A binder at this site has to cover exposed aliphatic and aromatic side chains on a sheet, satisfy backbone groups at the end of a helix, and accommodate a cluster of lysines next door. The target is an Impact N-terminal domain-containing protein from Spiroplasma, and the binder is an antibody Fv.

Target sequence: MNQLTTSDVISNTLIIKKSKFICFIQKVTSEQAAKDFIATYQANDATHNCYAYIIGKNTDIIRKYDDGEPTNTAGKPIWEVLKANNLTNIVCLVIRYYGGIKLGAGGLIRAYANSVRDCLKLTPLEPYFEEITLEVTCDISKNKTIKDGLFHYFNITSYQTTFNDSLVTFTFNLRRENKTDFINYCEVNKISYTIF

Starting design: VH: EVQLVQSGAEVKKPGESLKISCKGSGYTYKYFEIGWVRQMPGKGLEWMGIILVNAGVPRYSPSFQGQVTISADKSITTAYLQWSSLKASDTAMYYCARKLWSPEKALTFLWGQGTLVTVSS VL: DIVMTQTPLSSPVTLGQPASISCRSSQSLVNDEGDTFFSWLQQRPGQPPRLLIYEVSKRDSGVPDRFSGSGAGTDFTLKISRVEAEDVGVYYCMQLLQHPFTFGGGTKVEIK

Computed backbone of the complex, before any changes:
Amino acid sequence: MNQLTTSDVISNTLIIKKSKFICFIQKVTSEQAAKDFIATYQANDATHNCYAYIIGKNTDIIRKYDDGEPTNTAGKPIWEVLKANNLTNIVCLVIRYYGGIKLGAGGLIRAYANSVRDCLKLTPLEPYFEEITLEVTCDISKNKTIKDGLFHYFNITSYQTTFNDSLVTFTFNLRRENKTDFINYCEVNKISYTIF
Amino acid sequence: EVQLVQSGAEVKKPGESLKISCKGSGYTYKYFEIGWVRQMPGKGLEWMGIILVNAGVPRYSPSFQGQVTISADKSITTAYLQWSSLKASDTAMYYCARKLWSPEKALTFLWGQGTLVTVSS
Amino acid sequence: DIVMTQTPLSSPVTLGQPASISCRSSQSLVNDEGDTFFSWLQQRPGQPPRLLIYEVSKRDSGVPDRFSGSGAGTDFTLKISRVEAEDVGVYYCMQLLQHPFTFGGGTKVEIK
């Protein structure tokens, strides 16, 4: 699976047969964030506000919406471009101002698909891995043992550190696939942890 | 009636920052684009970049990427062109241009009056 | 980037005589649906640019009918049937097919 490399909104404008298509894309991690994005960027003065979104590692949440275009001529083409790029955690809104020239079903499918493709060209994609957040707490005297042992074993290179008296707390992310191994490592080595 | 009004002329020294504005008026559609064009003294027109004002999303010509900042304030329908550190070679007339779309005319342009920026020691 | 090449660079014209300006693009300005993204601009001395012709041949509001645009694909022409004193200035062609939008180098029309 792939995801967008940025959380910034990306947009592109395409004009076809006098119709104006404005595509917006953003990385989102929940269906509510996708809905909030659509509410923010939709336009009540547009002829159509069409969209698709895909959320989750297993693509558990998928939505396609034609907003008054002929069935499967907008939302489905948008979704198919996202799927063809193996994308998840993405919302794509394409708004259309009708220009007075009908495109037909085939023309609409191409227009919505090309609007999405042109927008995706503006940003690189990266592999998506599901992560979990953890905290590990130990005595300050074990600071190096945690770094040289636990962090080396799981290749943990980015973490935040907080101190409270003689205790140190490390906060970091781990791929979910490593959760069981992490728990086993911590239990065998008597390391205190919290999973969020 | 659609209009573009730019901020007044500027006289600056090298190394100073500057932010010039282009305010649009006249009702059309929620989304509209304002572009920026440079004209150096005695030279032609150069497209610098464009912004979708109500979304705040800019796009730059390659030669201007990283050299200027194009931004917007959608609450007052205003686009901005900004330098963090001016150079003498930034001396030019700067125009904003609004890319207008309508069913009747498809794609037309409206130009601002220009902002003269003079950068000298 | 799409390169726009204008000729001539300068067009001194006797008042009341015709003028003709050519513009060539480095690639077709026609999209898959047959739309052509080409405009002519006029810049009078000391003034901002003004849209003159859009979609190759369509005059903008208030543009006199002595101005006409023609062309296809990569080759475009602006004609002024009878040059008047108010037509003095620099004319630019412009493509709007793809970013960055680009201009021709300009053609100065002047009364000789």

Every structure here is predicted, and every binding outcome is computed from those structures rather than measured. Numbering is sequential along each chain, with no antibody scheme applied. Binder residues are marked heavy or light, and the rest are the target's. Each design is made from the best one so far, called the reference.

Together, heavy R59S and heavy W101L are predicted to make the binder far less sticky toward the target. In the starting design, heavy R59 hydrogen-bonds to N12 and rests against L122, while heavy W101 lies among K18, K20, Y97 and Y98 and bonds to the K18 backbone. The smaller replacements probably cannot span these surfaces, but the variant has no reliable modelled pose, and neither swap can be blamed alone.

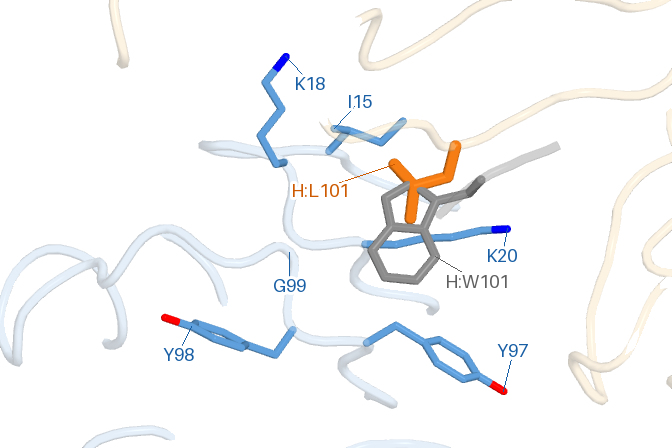
Heavy W101L is shown with the old side chain gray, the new one orange, and target residues including K18, K20, Y97 and Y98 blue. Each close-up shows one of several predicted models, with close polar atoms joined by dashes; the description keeps to bonds found in a majority of the models.

Heavy P103M with light E33D is likely to be very detrimental to binding. Heavy P103 only grazes K18, Y98 and G99, whereas light E33 lies against I16 and K17. Losing proline may loosen CDR-H3, and aspartate reaches less far than glutamate, though without a trustworthy complex these remain guesses.

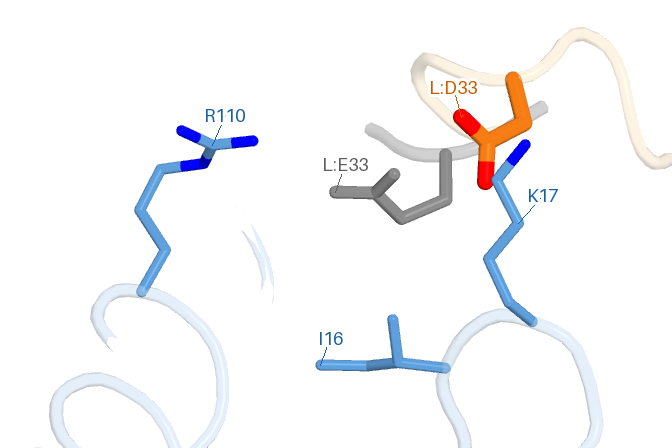
Light E33D is laid onto the earlier design's pose beside target I16, K17 and R110.

Swap in heavy L52Y and light E33T, and the predicted result is a much weaker binder, with no dependable placement on the target. Heavy L52 meets F24, where a larger, hydroxyl-bearing ring may not fit. Threonine also removes the negative charge of light E33 beside K17. The starting design remains the reference.

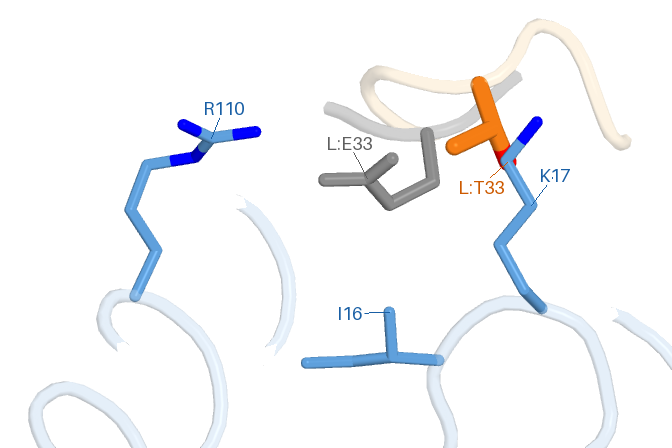
Light E33T is overlaid on the earlier pose near target I16, K17 and R110.

For heavy K30R with heavy L107Q, we'd expect stronger binding than the reference's. Arginine keeps lysine's hydrogen bonds to the backbone of T40 and Q42 and picks up packing against Y41, which heavy Y31 gives up. Glutamine abandons leucine's contact with I15, while light D35 settles against K17. These exchanges do not clearly explain the gain. Both swaps carry forward.

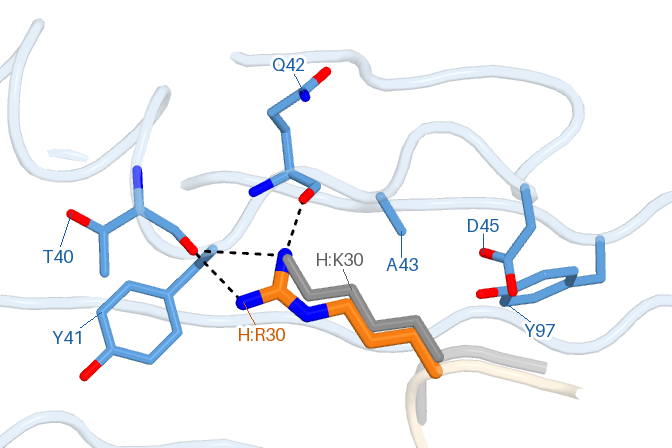
Heavy K30R appears with target T40, Y41, Q42, A43 and D45.

Light E33D alone leaves the modelled binder less sticky. In the current reference, the glutamate touches I16 and K17 and forms a salt bridge with R110. Aspartate, one methylene shorter, stays with K17 but loses the other partners, and neighbouring light D35 also lets go of K17. Since the charge is unchanged, reach seems to matter.

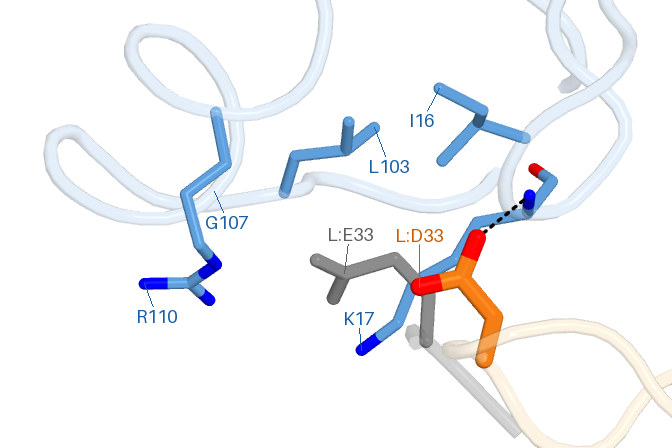
Light E33D is drawn among target I16, K17, L103, G107 and R110.

Heavy V57I is likely to benefit binding. Valine contacts I10 and S11, while isoleucine contacts V9, S11 and F24. Elsewhere, heavy A55 loses its packing with F24 and heavy P103 meets G99. The extra carbon plausibly covers this hydrophobic patch better, and the design becomes the reference.

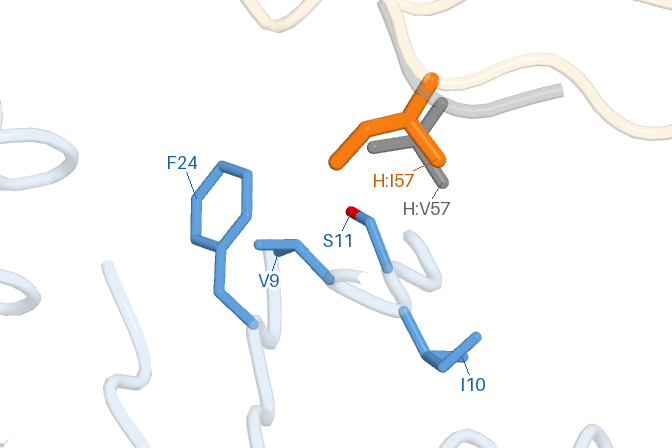
Heavy V57I is shown with target V9, I10, S11 and F24.

With heavy A55R and heavy R59S, the binder comes out far weaker in prediction and cannot be placed reliably. Heavy A55 just brushes F24 and Y41, a potentially awkward setting for a long, charged side chain. Serine is also unlikely to reproduce the bonds from heavy R59 to N12 and the S11 backbone. Either swap could be responsible.

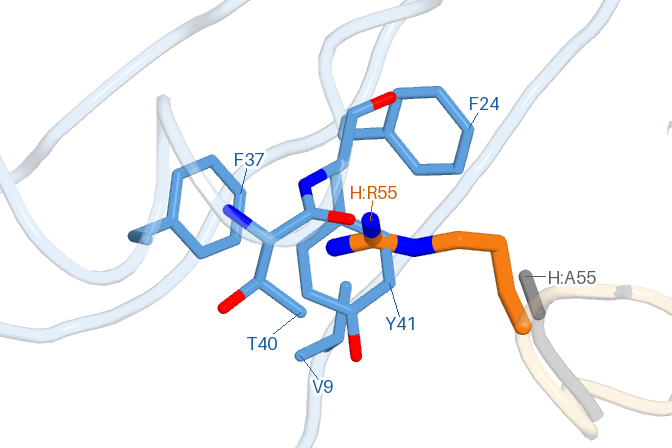
Heavy A55R is laid onto the earlier pose near target F24, F37 and Y41.

For heavy P103Q with heavy E104Q, we'd expect weaker binding. Heavy position 103 still contacts G99, heavy 104 still skims K18, and light E55 even gains a salt bridge with K18. The contacts do not account for the loss, although proline may help hold the loop's shape.

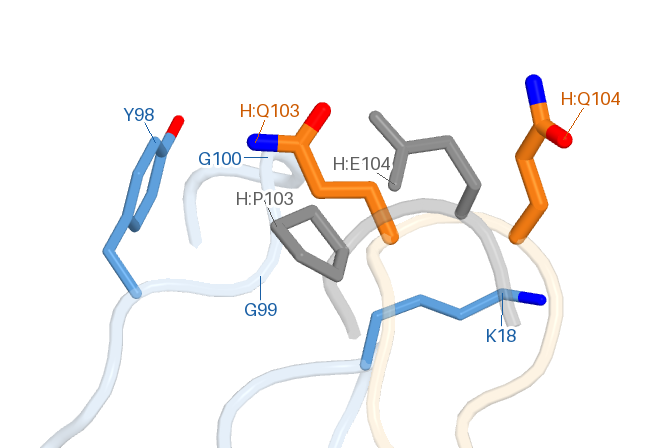
Heavy P103Q and heavy E104Q appear beside target K18, Y98, G99 and G100.

Heavy L52F is predicted to render the binder much less sticky. Leucine fits against F24, but phenylalanine yields no credible pose. Both aromatic replacements tried here accompany large losses, and this one acts alone, which suggests a limit on bulk or shape even without tyrosine's hydroxyl.

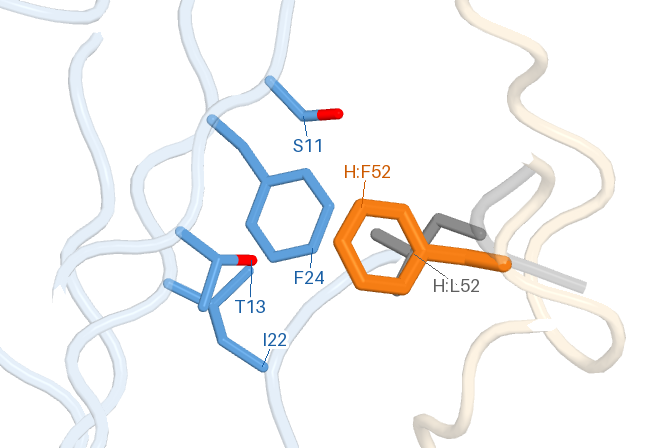
Heavy L52F is drawn with target S11, T13, I22 and F24.

Heavy R30Q is likely to hurt binding relative to the reference. Glutamine retains the contacts with Q42, A43 and D45, but bonds to the backbone of N44 in place of T40. A long, positive side chain may suit this spot better, because the end of a helix exposes partially negative carbonyl oxygens.

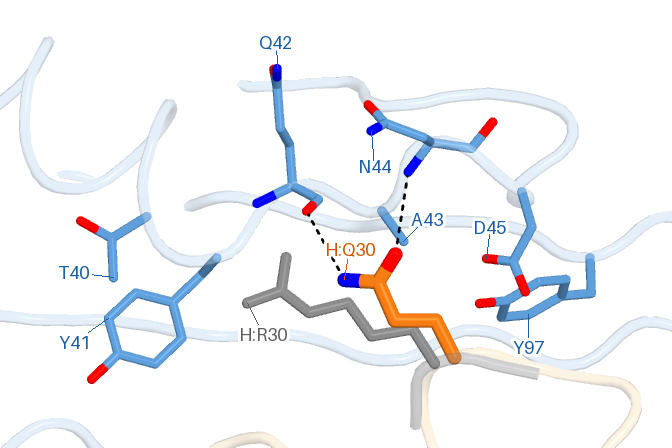
Heavy R30Q is shown near target T40, Q42, A43, N44 and D45.

Swap in heavy R30T and heavy Y31N, and computed binding ends up far weaker, with no convincing complex. Heavy Y31 nestles among I22, F24, A43 and I95 and hydrogen-bonds to the Y41 backbone. Small, polar asparagine probably leaves that pocket underfilled, while threonine probably falls short of the T40 and Q42 backbone that arginine reaches.

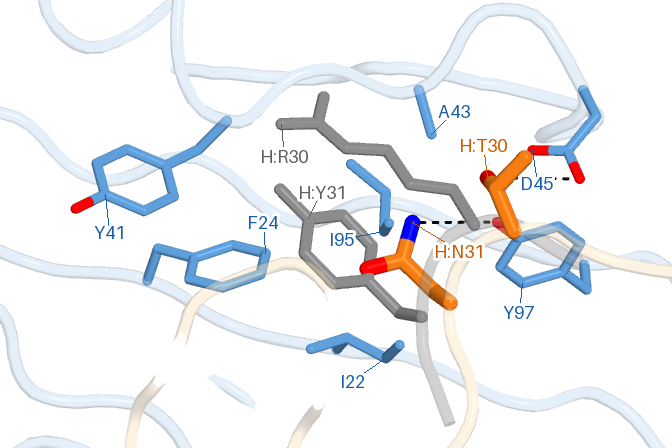
Heavy Y31N and heavy R30T appear with target I22, F24, Y41, A43 and I95.

For heavy I57V with heavy Q107L, we'd expect much weaker binding. Isoleucine's contacts with V9 and F24 are at stake, whereas the glutamine has no consistent partner, and the variant's pose is uncertain. This sequence is simply the start plus heavy K30R, which hints that heavy L107Q mattered in their joint gain, perhaps through loop conformation.

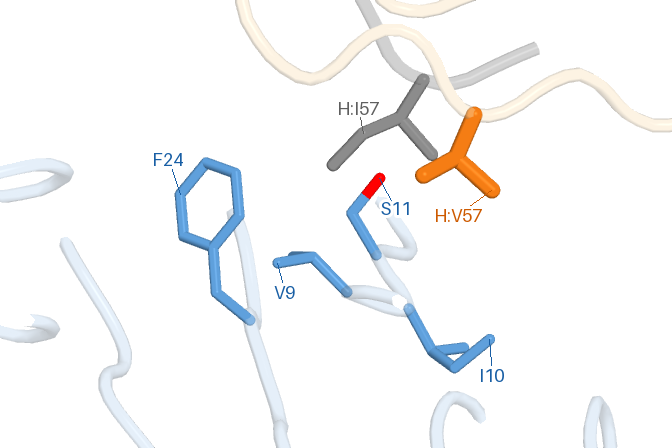
Heavy I57V is drawn beside target V9, I10, S11 and F24.

Heavy Y31M with light K58D makes the binder less sticky in prediction. Methionine keeps tyrosine's hydrophobic partners and adds backbone bonds to K20 and Y97, but loses the bond to Y41, while heavy R30 loses T40. The light swap removes a positive charge near K18, and light E55 forms a salt bridge there. The lost hydrogen bonds may outweigh these gains, but the swaps are not tested separately.

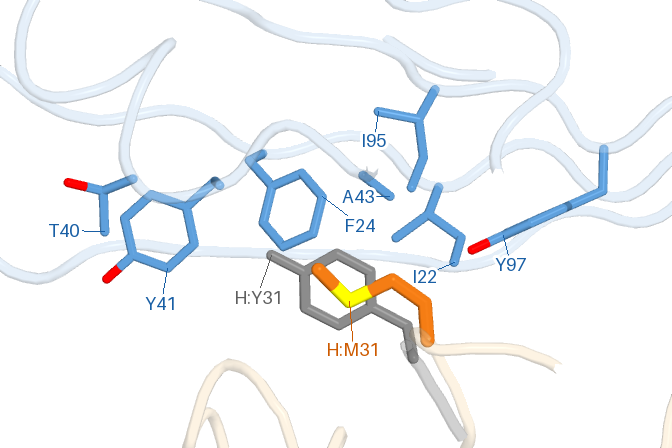
Heavy Y31M is shown among target I22, F24, Y41, I95 and Y97.

Heavy R30K with heavy K99D is likely to be beneficial for binding. Lysine at heavy 30 preserves arginine's contacts. Heavy K99 scarcely reaches I15, but aspartate forms a salt bridge with K20. Heavy Y31 also gains backbone bonds to K20 and Y97, and heavy L52 reaches I22. The charge reversal is a plausible explanation, though it is not isolated. Both swaps are kept.

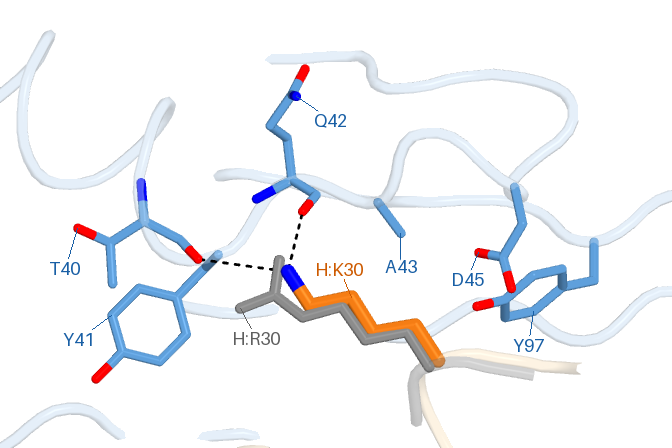
Heavy R30K appears with target T40, Q42, A43 and D45.

This design is the best overall, with predicted binding far better than the start's. Because heavy 30 is lysine again, its net swaps are heavy V57I, heavy K99D and heavy L107Q.

Final design: VH: EVQLVQSGAEVKKPGESLKISCKGSGYTYKYFEIGWVRQMPGKGLEWMGIILVNAGIPRYSPSFQGQVTISADKSITTAYLQWSSLKASDTAMYYCARDLWSPEKAQTFLWGQGTLVTVSS VL: DIVMTQTPLSSPVTLGQPASISCRSSQSLVNDEGDTFFSWLQQRPGQPPRLLIYEVSKRDSGVPDRFSGSGAGTDFTLKISRVEAEDVGVYYCMQLLQHPFTFGGGTKVEIK

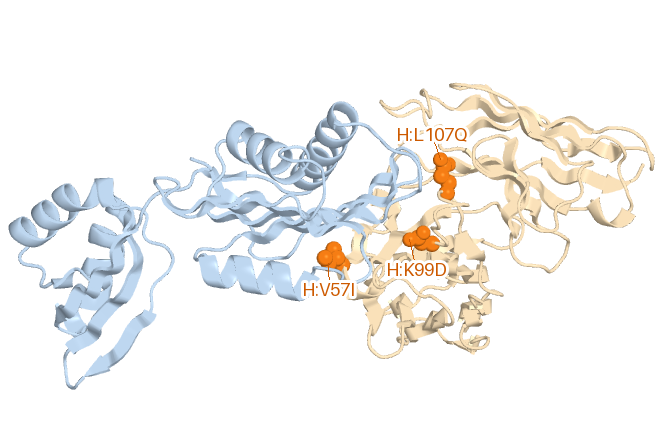
The whole final complex shows the target in pale blue, the binder in pale orange, and side chains that differ from the start as orange spheres.

The predictions favor a closely fitted hydrophobic centre around target I22 and F24: tyrosine at heavy 31 to pack and hydrogen-bond, leucine at heavy 52, and isoleucine at heavy 57. Around it, they favor lysine or arginine at heavy 30 for the helix backbone and glutamate at light 33 to reach R110. On the evidence of paired swaps only, they also favor aspartate at heavy 99 facing K20, glutamine at heavy 107, and keeping heavy R59, heavy W101 and heavy P103. They argue against aromatic bulk at heavy 52, a shorter neutral residue at heavy 30, and a shorter side chain at light 33, even one with the same charge.